The target is a glycoside hydrolase family 16 protein from Thalassolituus sp.

Target sequence: MQYQPGRRRDAINHPNSVEVVDGRLIITTSSQGGETPTTGMIRTKKEFLYGYFETKVRFQKHQGHWSAMWLQSSIINQFLTPTQGGVEFDIFEYRANQPDIIQTALHWGGYGDNHQIQKQLSEISNNTENPWYIIGGLWTEAGWKVYINGNKYAEFDHPVSSQFQYIVLSLEVSKWAGEIPKNQFQDSVEFDYIRVYGEFK

Starting nanobody, numbered sequentially along the chain: EVQLVESGGGLVQPGGSLRLSCAASGFTLNSYDMSWVRQAPGKGLEWVSYIENGDGIANYADSVKGRFTISRDNSKNTLYLQMNSLRAEDTASYYCARDRYKGDIYDVWGQGTLVTVSS

The two are predicted to dock like this:
Amino acid sequence: MQYQPGRRRDAINHPNSVEVVDGRLIITTSSQGGETPTTGMIRTKKEFLYGYFETKVRFQKHQGHWSAMWLQSSIINQFLTPTQGGVEFDIFEYRANQPDIIQTALHWGGYGDNHQIQKQLSEISNNTENPWYIIGGLWTEAGWKVYINGNKYAEFDHPVSSQFQYIVLSLEVSKWAGEIPKNQFQDSVEFDYIRVYGEFK
Amino acid sequence: EVQLVESGGGLVQPGGSLRLSCAASGFTLNSYDMSWVRQAPGKGLEWVSYIENGDGIANYADSVKGRFTISRDNSKNTLYLQMNSLRAEDTASYYCARDRYKGDIYDVWGQGTLVTVSS
């Protein structure tokens, strides 16, 4: 499902930037030079309350854009409290200009003047022989945890959401991830699978 | 009452150095992502550098990497741009700008400070 189609940050979200090839979901950022890049952003139709959200991902190679798997609440802008409005849970955010770092973040209170954020940076090994990472986000009534290749890298015990939330996959463009080259550019993130295990309360 | 004020511009020789300051008032600088953006005479805006809130990561345009350093001093609520090995093409008005989140939109701008690099 398309998520936020059209202009977003320094790019245009377009359905043609998201494709499935040989059972892999691929999101591509592309530019023809001198024009606003196109990229992709999709969400699940299904929403979840708690669970373990896992992906096998191959990161993009170049700076200028960042890949992410995250959980969003459809009512996050309606309430200041995380239990009523939900919590954006960024299970991972990856920027190639910081190739040894994965960011995990929580956002709540809407995206206006009351916006709150907590974040944690996790160091990862640069793996040129096996470029795939298995990343999981655990969401329970007690909080949030992130695992990378089976090891716990991030943990937050508050704020806690009790709202149904959906999964978003994205490859976004802004100067937060560095500058995209002015000439022709094409680069992609690949998700081999997305799995949800919903047993926790 | 939210305000950004740049200072430290001037005339400098090629190869020289200059440090720009951006004093913030009406908000806590460390709570926001911040950028330096420049405009050469007769040209459009060009992003120069970006720094994340908190103990955040800095990013640079390729044209300034290795020569410019963005930083902040939270005790003075002030953002800095250290510019080394200056070149004629660095001649511009330099603006600091506050970013809401991850390069989404610059919602507060300074008035700018002029840097001229000339023999």
């Amino acid at each position: 499902m398309q998520y936020q189609p059209g202009r977003r940050r320094d790019a245009i979200n377009h359905p043609n930037s998201v494709e499935v090839v040989d059972g892999r979901l691929i999101i591509t950022t592309s530019s023809q030079g001198g024009e606003t890049p196109t990229t992709g952003m999709i969400r699940t139709k299904k929403e979840f309350l708690y669970g373990y959200f896992e992906t096998k991902v191959r990161f993009q190679k170049h700076q200028g854009h960042w890949s992410a798997m995250w959980l969003q609440s459809s009512i996050i802008n309606q309430f200041l409290t995380p239990t009523q409005g939900g919590v954006e849970f960024d299970i991972f955010e990856y920027r190639a200009n910081q190739p040894d770092i994965i960011q995990t973040a929580l956002h709540w209170g809407g995206y206006g003047d009351n916006h709150q954020i907590q974040k944690q940076l996790s160091e990862i090994s640069n793996n040129t022989e096996n470029p795939w990472y298995i990343i999981g986000g655990l969401w329970t009534e007690a909080g949030w945890k992130v695992y990378i290749n089976g090891n716990k890298y991030a943990e937050f015990d508050h704020p806690v959401s009790s709202q149904f939330q959906y999964i978003v996959l994205s490859l976004e463009v802004s100067k937060w991830a560095g500058e995209i080259p002015k000439n022709q550019f094409q680069d992609s993130v690949e998700f081999d699978y997305i799995r949800v295990y919903g047993e926790f309360k | 009452e939210v305000q950004l004020v740049e200072s430290g511009g001037g005339l400098v020789q090629p190869g020289g150095s200059l440090r720009l300051s951006c004093a913030a008032s009406g908000f806590t600088l460390n709570s926001y992502d911040m950028s330096w953006v420049r405009q050469a005479p007769g040209k459009g805006l060009e992003w120069v550098s970006y720094i994340e809130n908190g103990d955040g990561i800095a990013n640079y345009a390729d044209s300034v990497k290795g020569r410019f350093t963005i930083s902040r001093d939270n005790s003075k609520n002030t953002l800095y741009l250290q510019m080394n090995s200056l070149r004629a093409e660095d001649t511009a008005s330099y603006y600091c700008a506050r970013d809401r989140y991850k390069g989404d939109i610059y919602d507060v701008w300074g008035q700018g400070t002029l840097v001229t690099v000339s023999s």

Every structure and every effect on binding described here comes from computation, not from measurement.

## Variant 1: G103F

G103F, in the binder's CDR3, is predicted to diminish binding. The glycine only grazes target R9 and S174, and with phenylalanine the binder cannot be placed reliably. A large ring may not fit this part of the loop, and the starting design remains the running best.

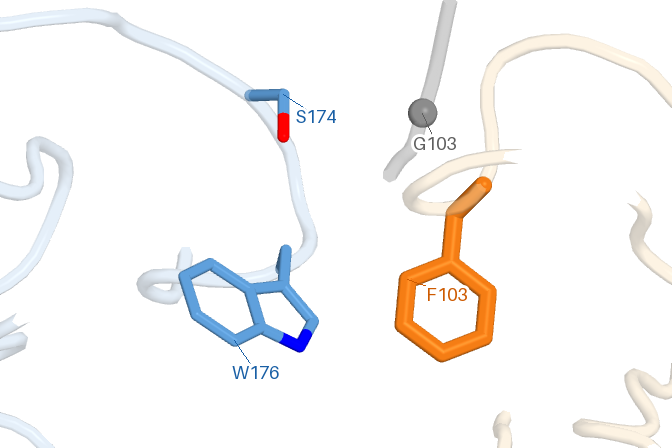
G103F near target S174 and W176, with the old side chain gray, the new one orange and target residues blue. Here and below, any dashes link polar atoms that lie close in one sampled model; a bond that most other predictions lack is treated as absent in the text.

## Variant 2: D33I/N59K

Together, D33I/N59K are predicted to diminish binding. Binder D33 in CDR1 merely brushes target W176, whereas N59 in CDR2 hydrogen-bonds to target N97 and the backbone of K175 and W176, and rests against G178. A long, charged lysine is unlikely to reproduce that network, but the variant's placement is uncertain and either edit could be responsible.

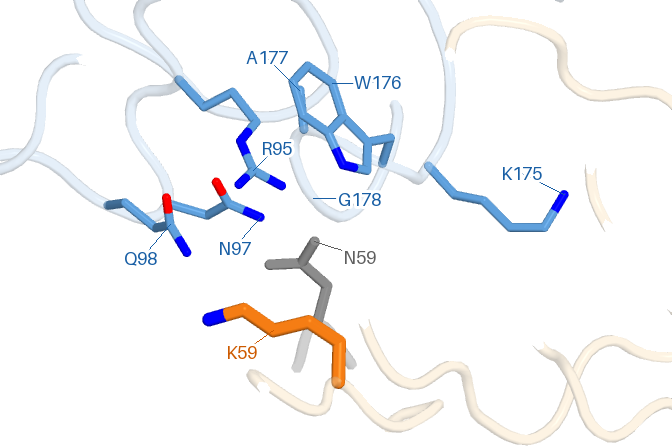
N59K among target R95, N97, Q98 and residues K175 to G178.

## Variant 3: D33Q

On its own, D33Q is predicted to diminish binding. Glutamine lengthens the side chain and removes its charge, and no dependable binding mode emerges. The aspartate's faint contact with target W176 does not explain the loss.

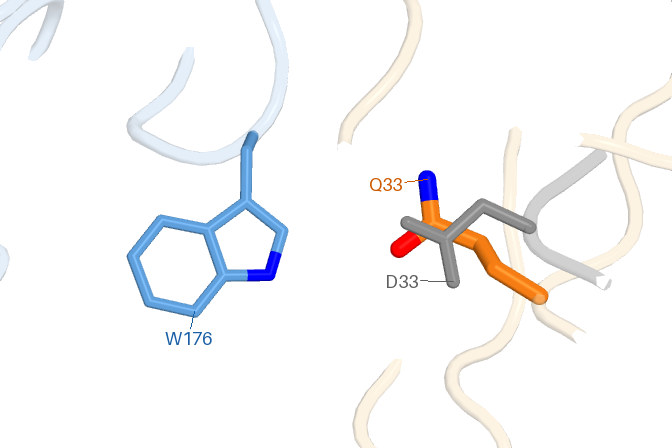
D33Q beside target W176.

## Variant 4: G103H

With G103H, the prediction is diminished binding. The glycine's light contacts with target R9 and S174 give way to a poorly defined complex. Histidine and phenylalanine differ in polarity but share a ring, which suggests that bulk is the problem.

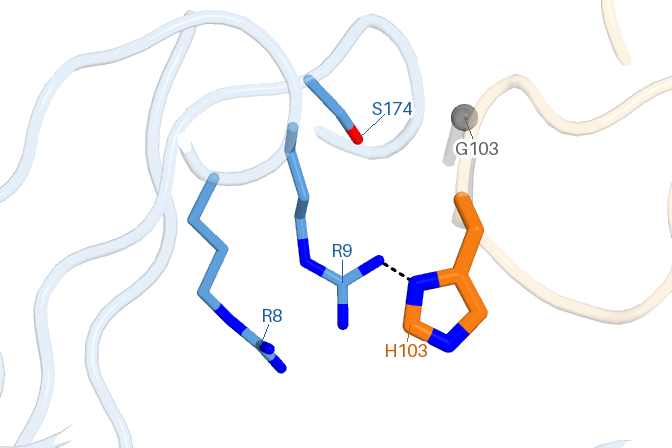
G103H near target R8, R9 and S174.

## Variant 5: N30G/N53S

The pair N30G/N53S is predicted to diminish binding. Binder N30 in CDR1 has no lasting target contact, while N53 in CDR2 hydrogen-bonds to target K119. Serine may be too short to keep that bond, or glycine may loosen CDR1; the modelled complex is too uncertain to tell.

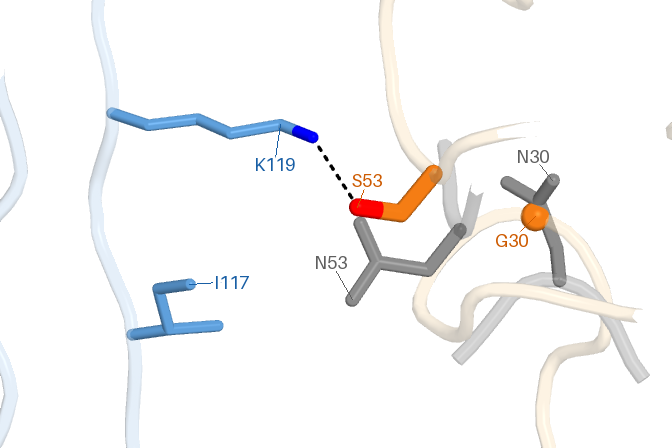
N30G/N53S with target I117 and K119.

## Variant 6: D55F/Y101L

D55F/Y101L is predicted to boost binding. In CDR2, D55 has no persistent partner, but F55 lies against target K119, Q120 and L121, plausibly covering nonpolar surface on that strand. In CDR3, L101 gives up the tyrosine's hydrogen bond to target H107, yet still sits against H107 and H115 and keeps a backbone hydrogen bond to R9.

Backbone hydrogen bonds also appear from binder N53 to target K119 and from binder K102 to target R9. Neither edit can be credited separately, and both pass into the running best.

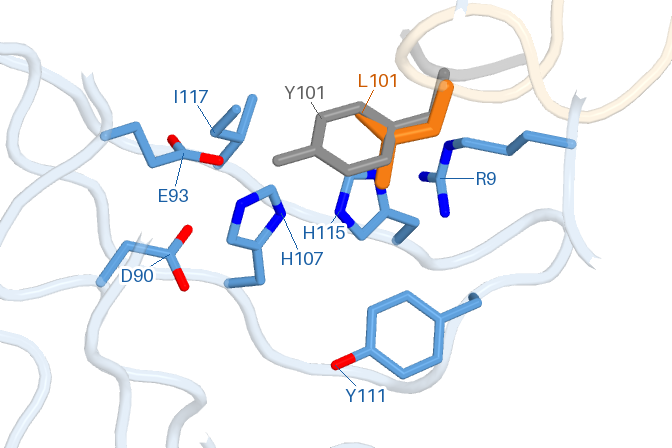
Y101L with target R9, H107, Y111 and H115.

## Variant 7: G103S

A boost in binding is predicted for G103S, which is carried forward. Like glycine, serine only skims target R9 and S174, so its own contacts do not explain the gain. Elsewhere, binder I57 meets target R95, binder D104 settles against target D10 despite their like charges, and binder L101 loses contact with target H107. A small side chain may adjust the loop where the rings could not fit.

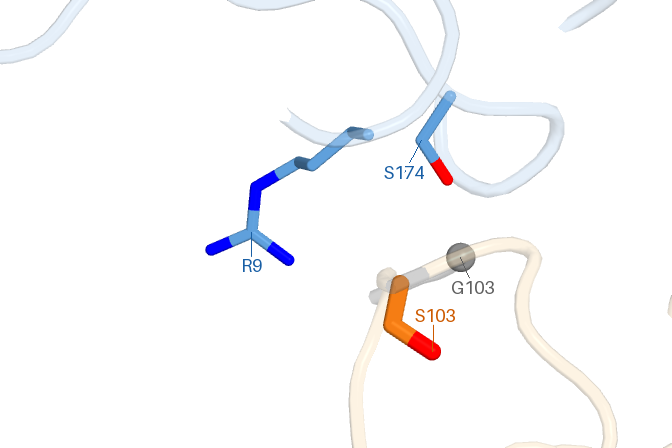
G103S near target R9 and S174.

## Variant 8: G54F

G54F is predicted to diminish binding sharply. This CDR2 glycine makes no consistent target contact, and its replacement leaves the binder's position unresolved. The loop may depend on glycine's small size or backbone freedom.

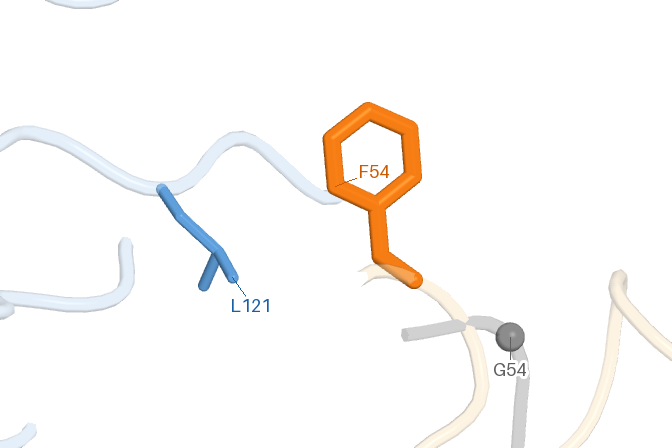
G54F near target L121.

## Variant 9: Y50L

The CDR2 edit Y50L is predicted to boost binding and joins the running best. Tyrosine lies against target K175 and W176, while leucine retains only the K175 contact. Leucine suits the nonpolar stem of a lysine, but the contacts alone do not show why it is preferred.

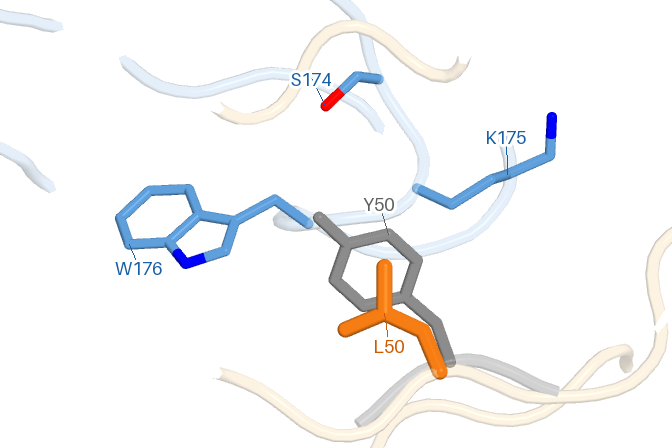
Y50L beside target S174, K175 and W176.

## Variant 10: L29I/G54F

Binding is predicted to diminish with L29I/G54F. Binder position 29 has no stable target contact before or after. F54 now reaches target K119 and binder R100 gains a salt bridge to target D113, but binder E52 loses its salt bridge to K119 and its packing against target W176. The new contacts apparently fail to repay the old ones, though the two edits' shares are unknown.

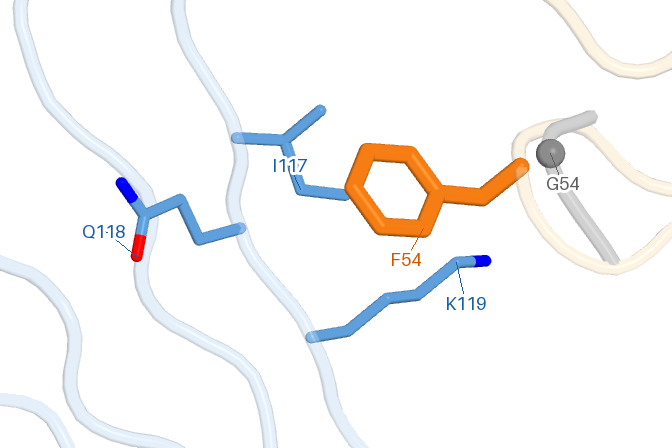
G54F beside target I117, Q118 and K119.

## Variant 11: R100I/K102R

R100I/K102R is predicted to diminish binding greatly. In the running best, R100 hydrogen-bonds to the backbone of target Y111 and G112. Binder K102 lies against target W66 and W176, forms a salt bridge with E93, and bonds through its backbone to R9 and S174.

The variant has no trustworthy placement. Isoleucine cannot form side-chain hydrogen bonds, and arginine's broad tip may fit poorly beside the tryptophans, so either edit could contribute.

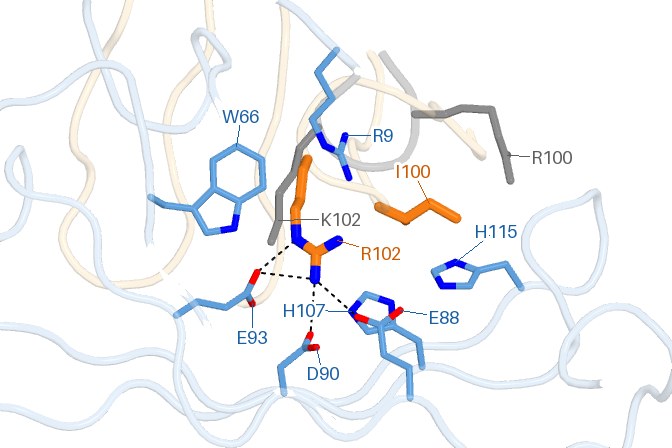
R100I/K102R with target R9, W66, E93, H107 and H115.

## Variant 12: F55D/N59K

For F55D/N59K, predicted binding diminishes steeply. Restoring D55 removes the packing along target K119 to L121, while binder K59 trades the asparagine's hydrogen bonds for a position near the similarly charged target R95.

The binder shifts: its V2, T28 and S31 pick up target D113, Q116 and H115, respectively, while its W47 and L50 leave target K175 and W47 also leaves E179. Lost packing and charge repulsion are both plausible causes.

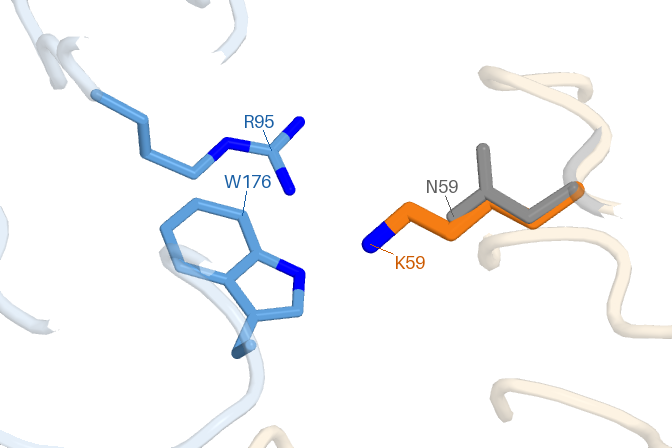
N59K near target R95 and W176, with the old binder laid onto the new pose.

## Variant 13: L101K/D104Y

Combining the CDR3 edits L101K/D104Y is predicted to diminish binding severely. In the running best, L101 nestles against target Y111 and H115, and binder D104 forms a salt bridge with target K175 and a hydrogen bond to its backbone. The new contacts cannot be assigned reliably, but adding charge beside the rings and removing the partner of K175 could each be costly.

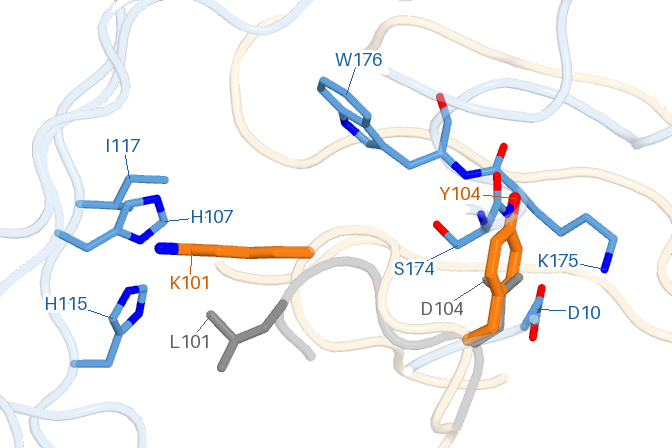
L101K/D104Y laid onto the earlier design's pose, with target D10, H107, H115 and K175.

## Variant 14: F55L/N59R

F55L/N59R is predicted to diminish binding by a wide margin, with no well-defined complex. Leucine offers less surface than phenylalanine to target K119, Q120 and L121. Arginine, like lysine, may break the hydrogen bonds of binder N59 and repel target R95, although no variant changes position 59 alone.

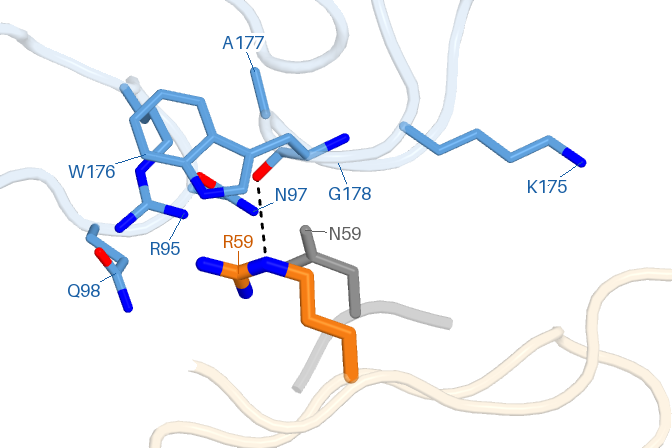
N59R among target R95, N97, Q98 and residues K175 to G178.

## Variant 15: T28I

T28I leaves predicted binding essentially unchanged and is not kept. Neither threonine nor isoleucine at this CDR1 position engages the target steadily, which is consistent with the neutral result.

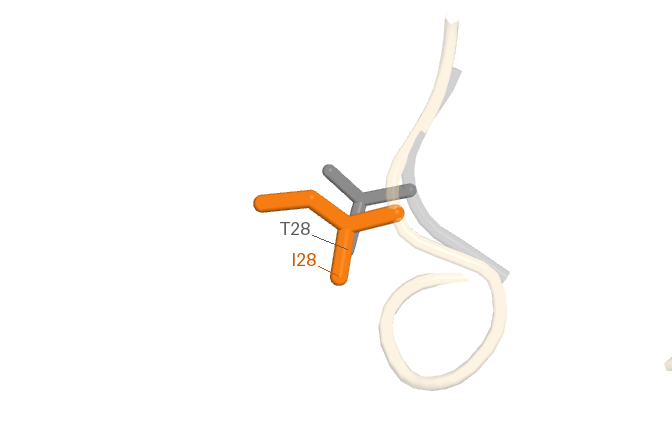
T28I, with no target residue close enough to be drawn.

## Variant 16: D33K/F55M

The prediction for D33K/F55M is greatly diminished binding. Lysine reverses a binder charge near target W176, and methionine replaces the flat ring along target K119 to L121 with a flexible chain. The binder's placement becomes doubtful, so the loss cannot be traced to a particular contact.

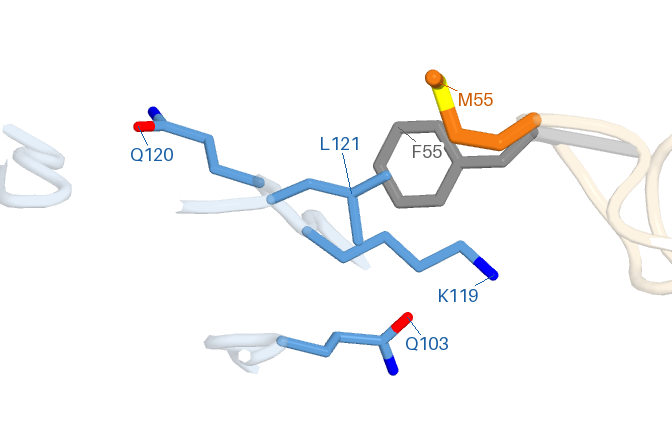
F55M laid onto the earlier design's pose, with target Q103, K119, Q120 and L121.

## Variant 17: N53D

With N53D, binding is predicted to stay about the same, and the running best stands. The backbone hydrogen bond to target K119 persists, while the side-chain hydrogen bond becomes a salt bridge. The cost of stripping water from the charges may offset their attraction.

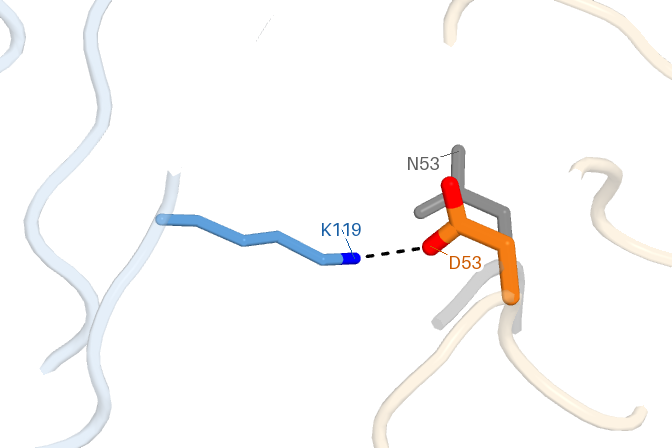
N53D beside target K119.

## The final design and what the target favors

The overall best design carries Y50L/D55F/Y101L/G103S. It is predicted to bind far better than the starting nanobody, and its interface is modelled with moderate confidence.

Final sequence: EVQLVESGGGLVQPGGSLRLSCAASGFTLNSYDMSWVRQAPGKGLEWVSLIENGFGIANYADSVKGRFTISRDNSKNTLYLQMNSLRAEDTASYYCARDRLKSDIYDVWGQGTLVTVSS

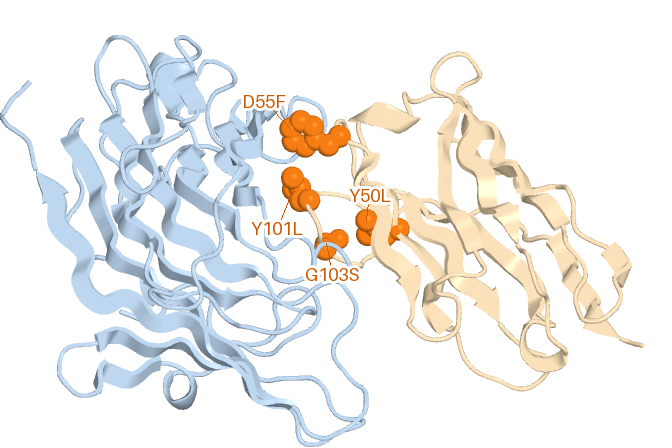
The final complex, with the target pale blue, the binder pale orange and side chains that differ from the start as orange spheres.

The predictions favor an interface carried by CDR2 and CDR3, supported by framework W47 against target K175 and E179. In CDR2, the favored design has leucine at 50 against target K175, glutamate at 52 bridging target R95 and K119, and asparagine or aspartate at 53. Phenylalanine at 55 covers the target strand from K119 to L121, and a neutral asparagine at 59 bonds to target N97 and nearby backbone.

In CDR3, it has a hydrogen-bond donor at 100, leucine at 101, lysine at 102 reaching target E93 beside two tryptophans, a small serine at 103, and aspartate at 104 paired with target K175.

The predictions argue against rings at binder positions 54 and 103 and against replacing D33. On the less direct evidence of paired edits, they also discourage positive charge at 59 or 101, removing the ring at 55, and disturbing R100, K102 or D104.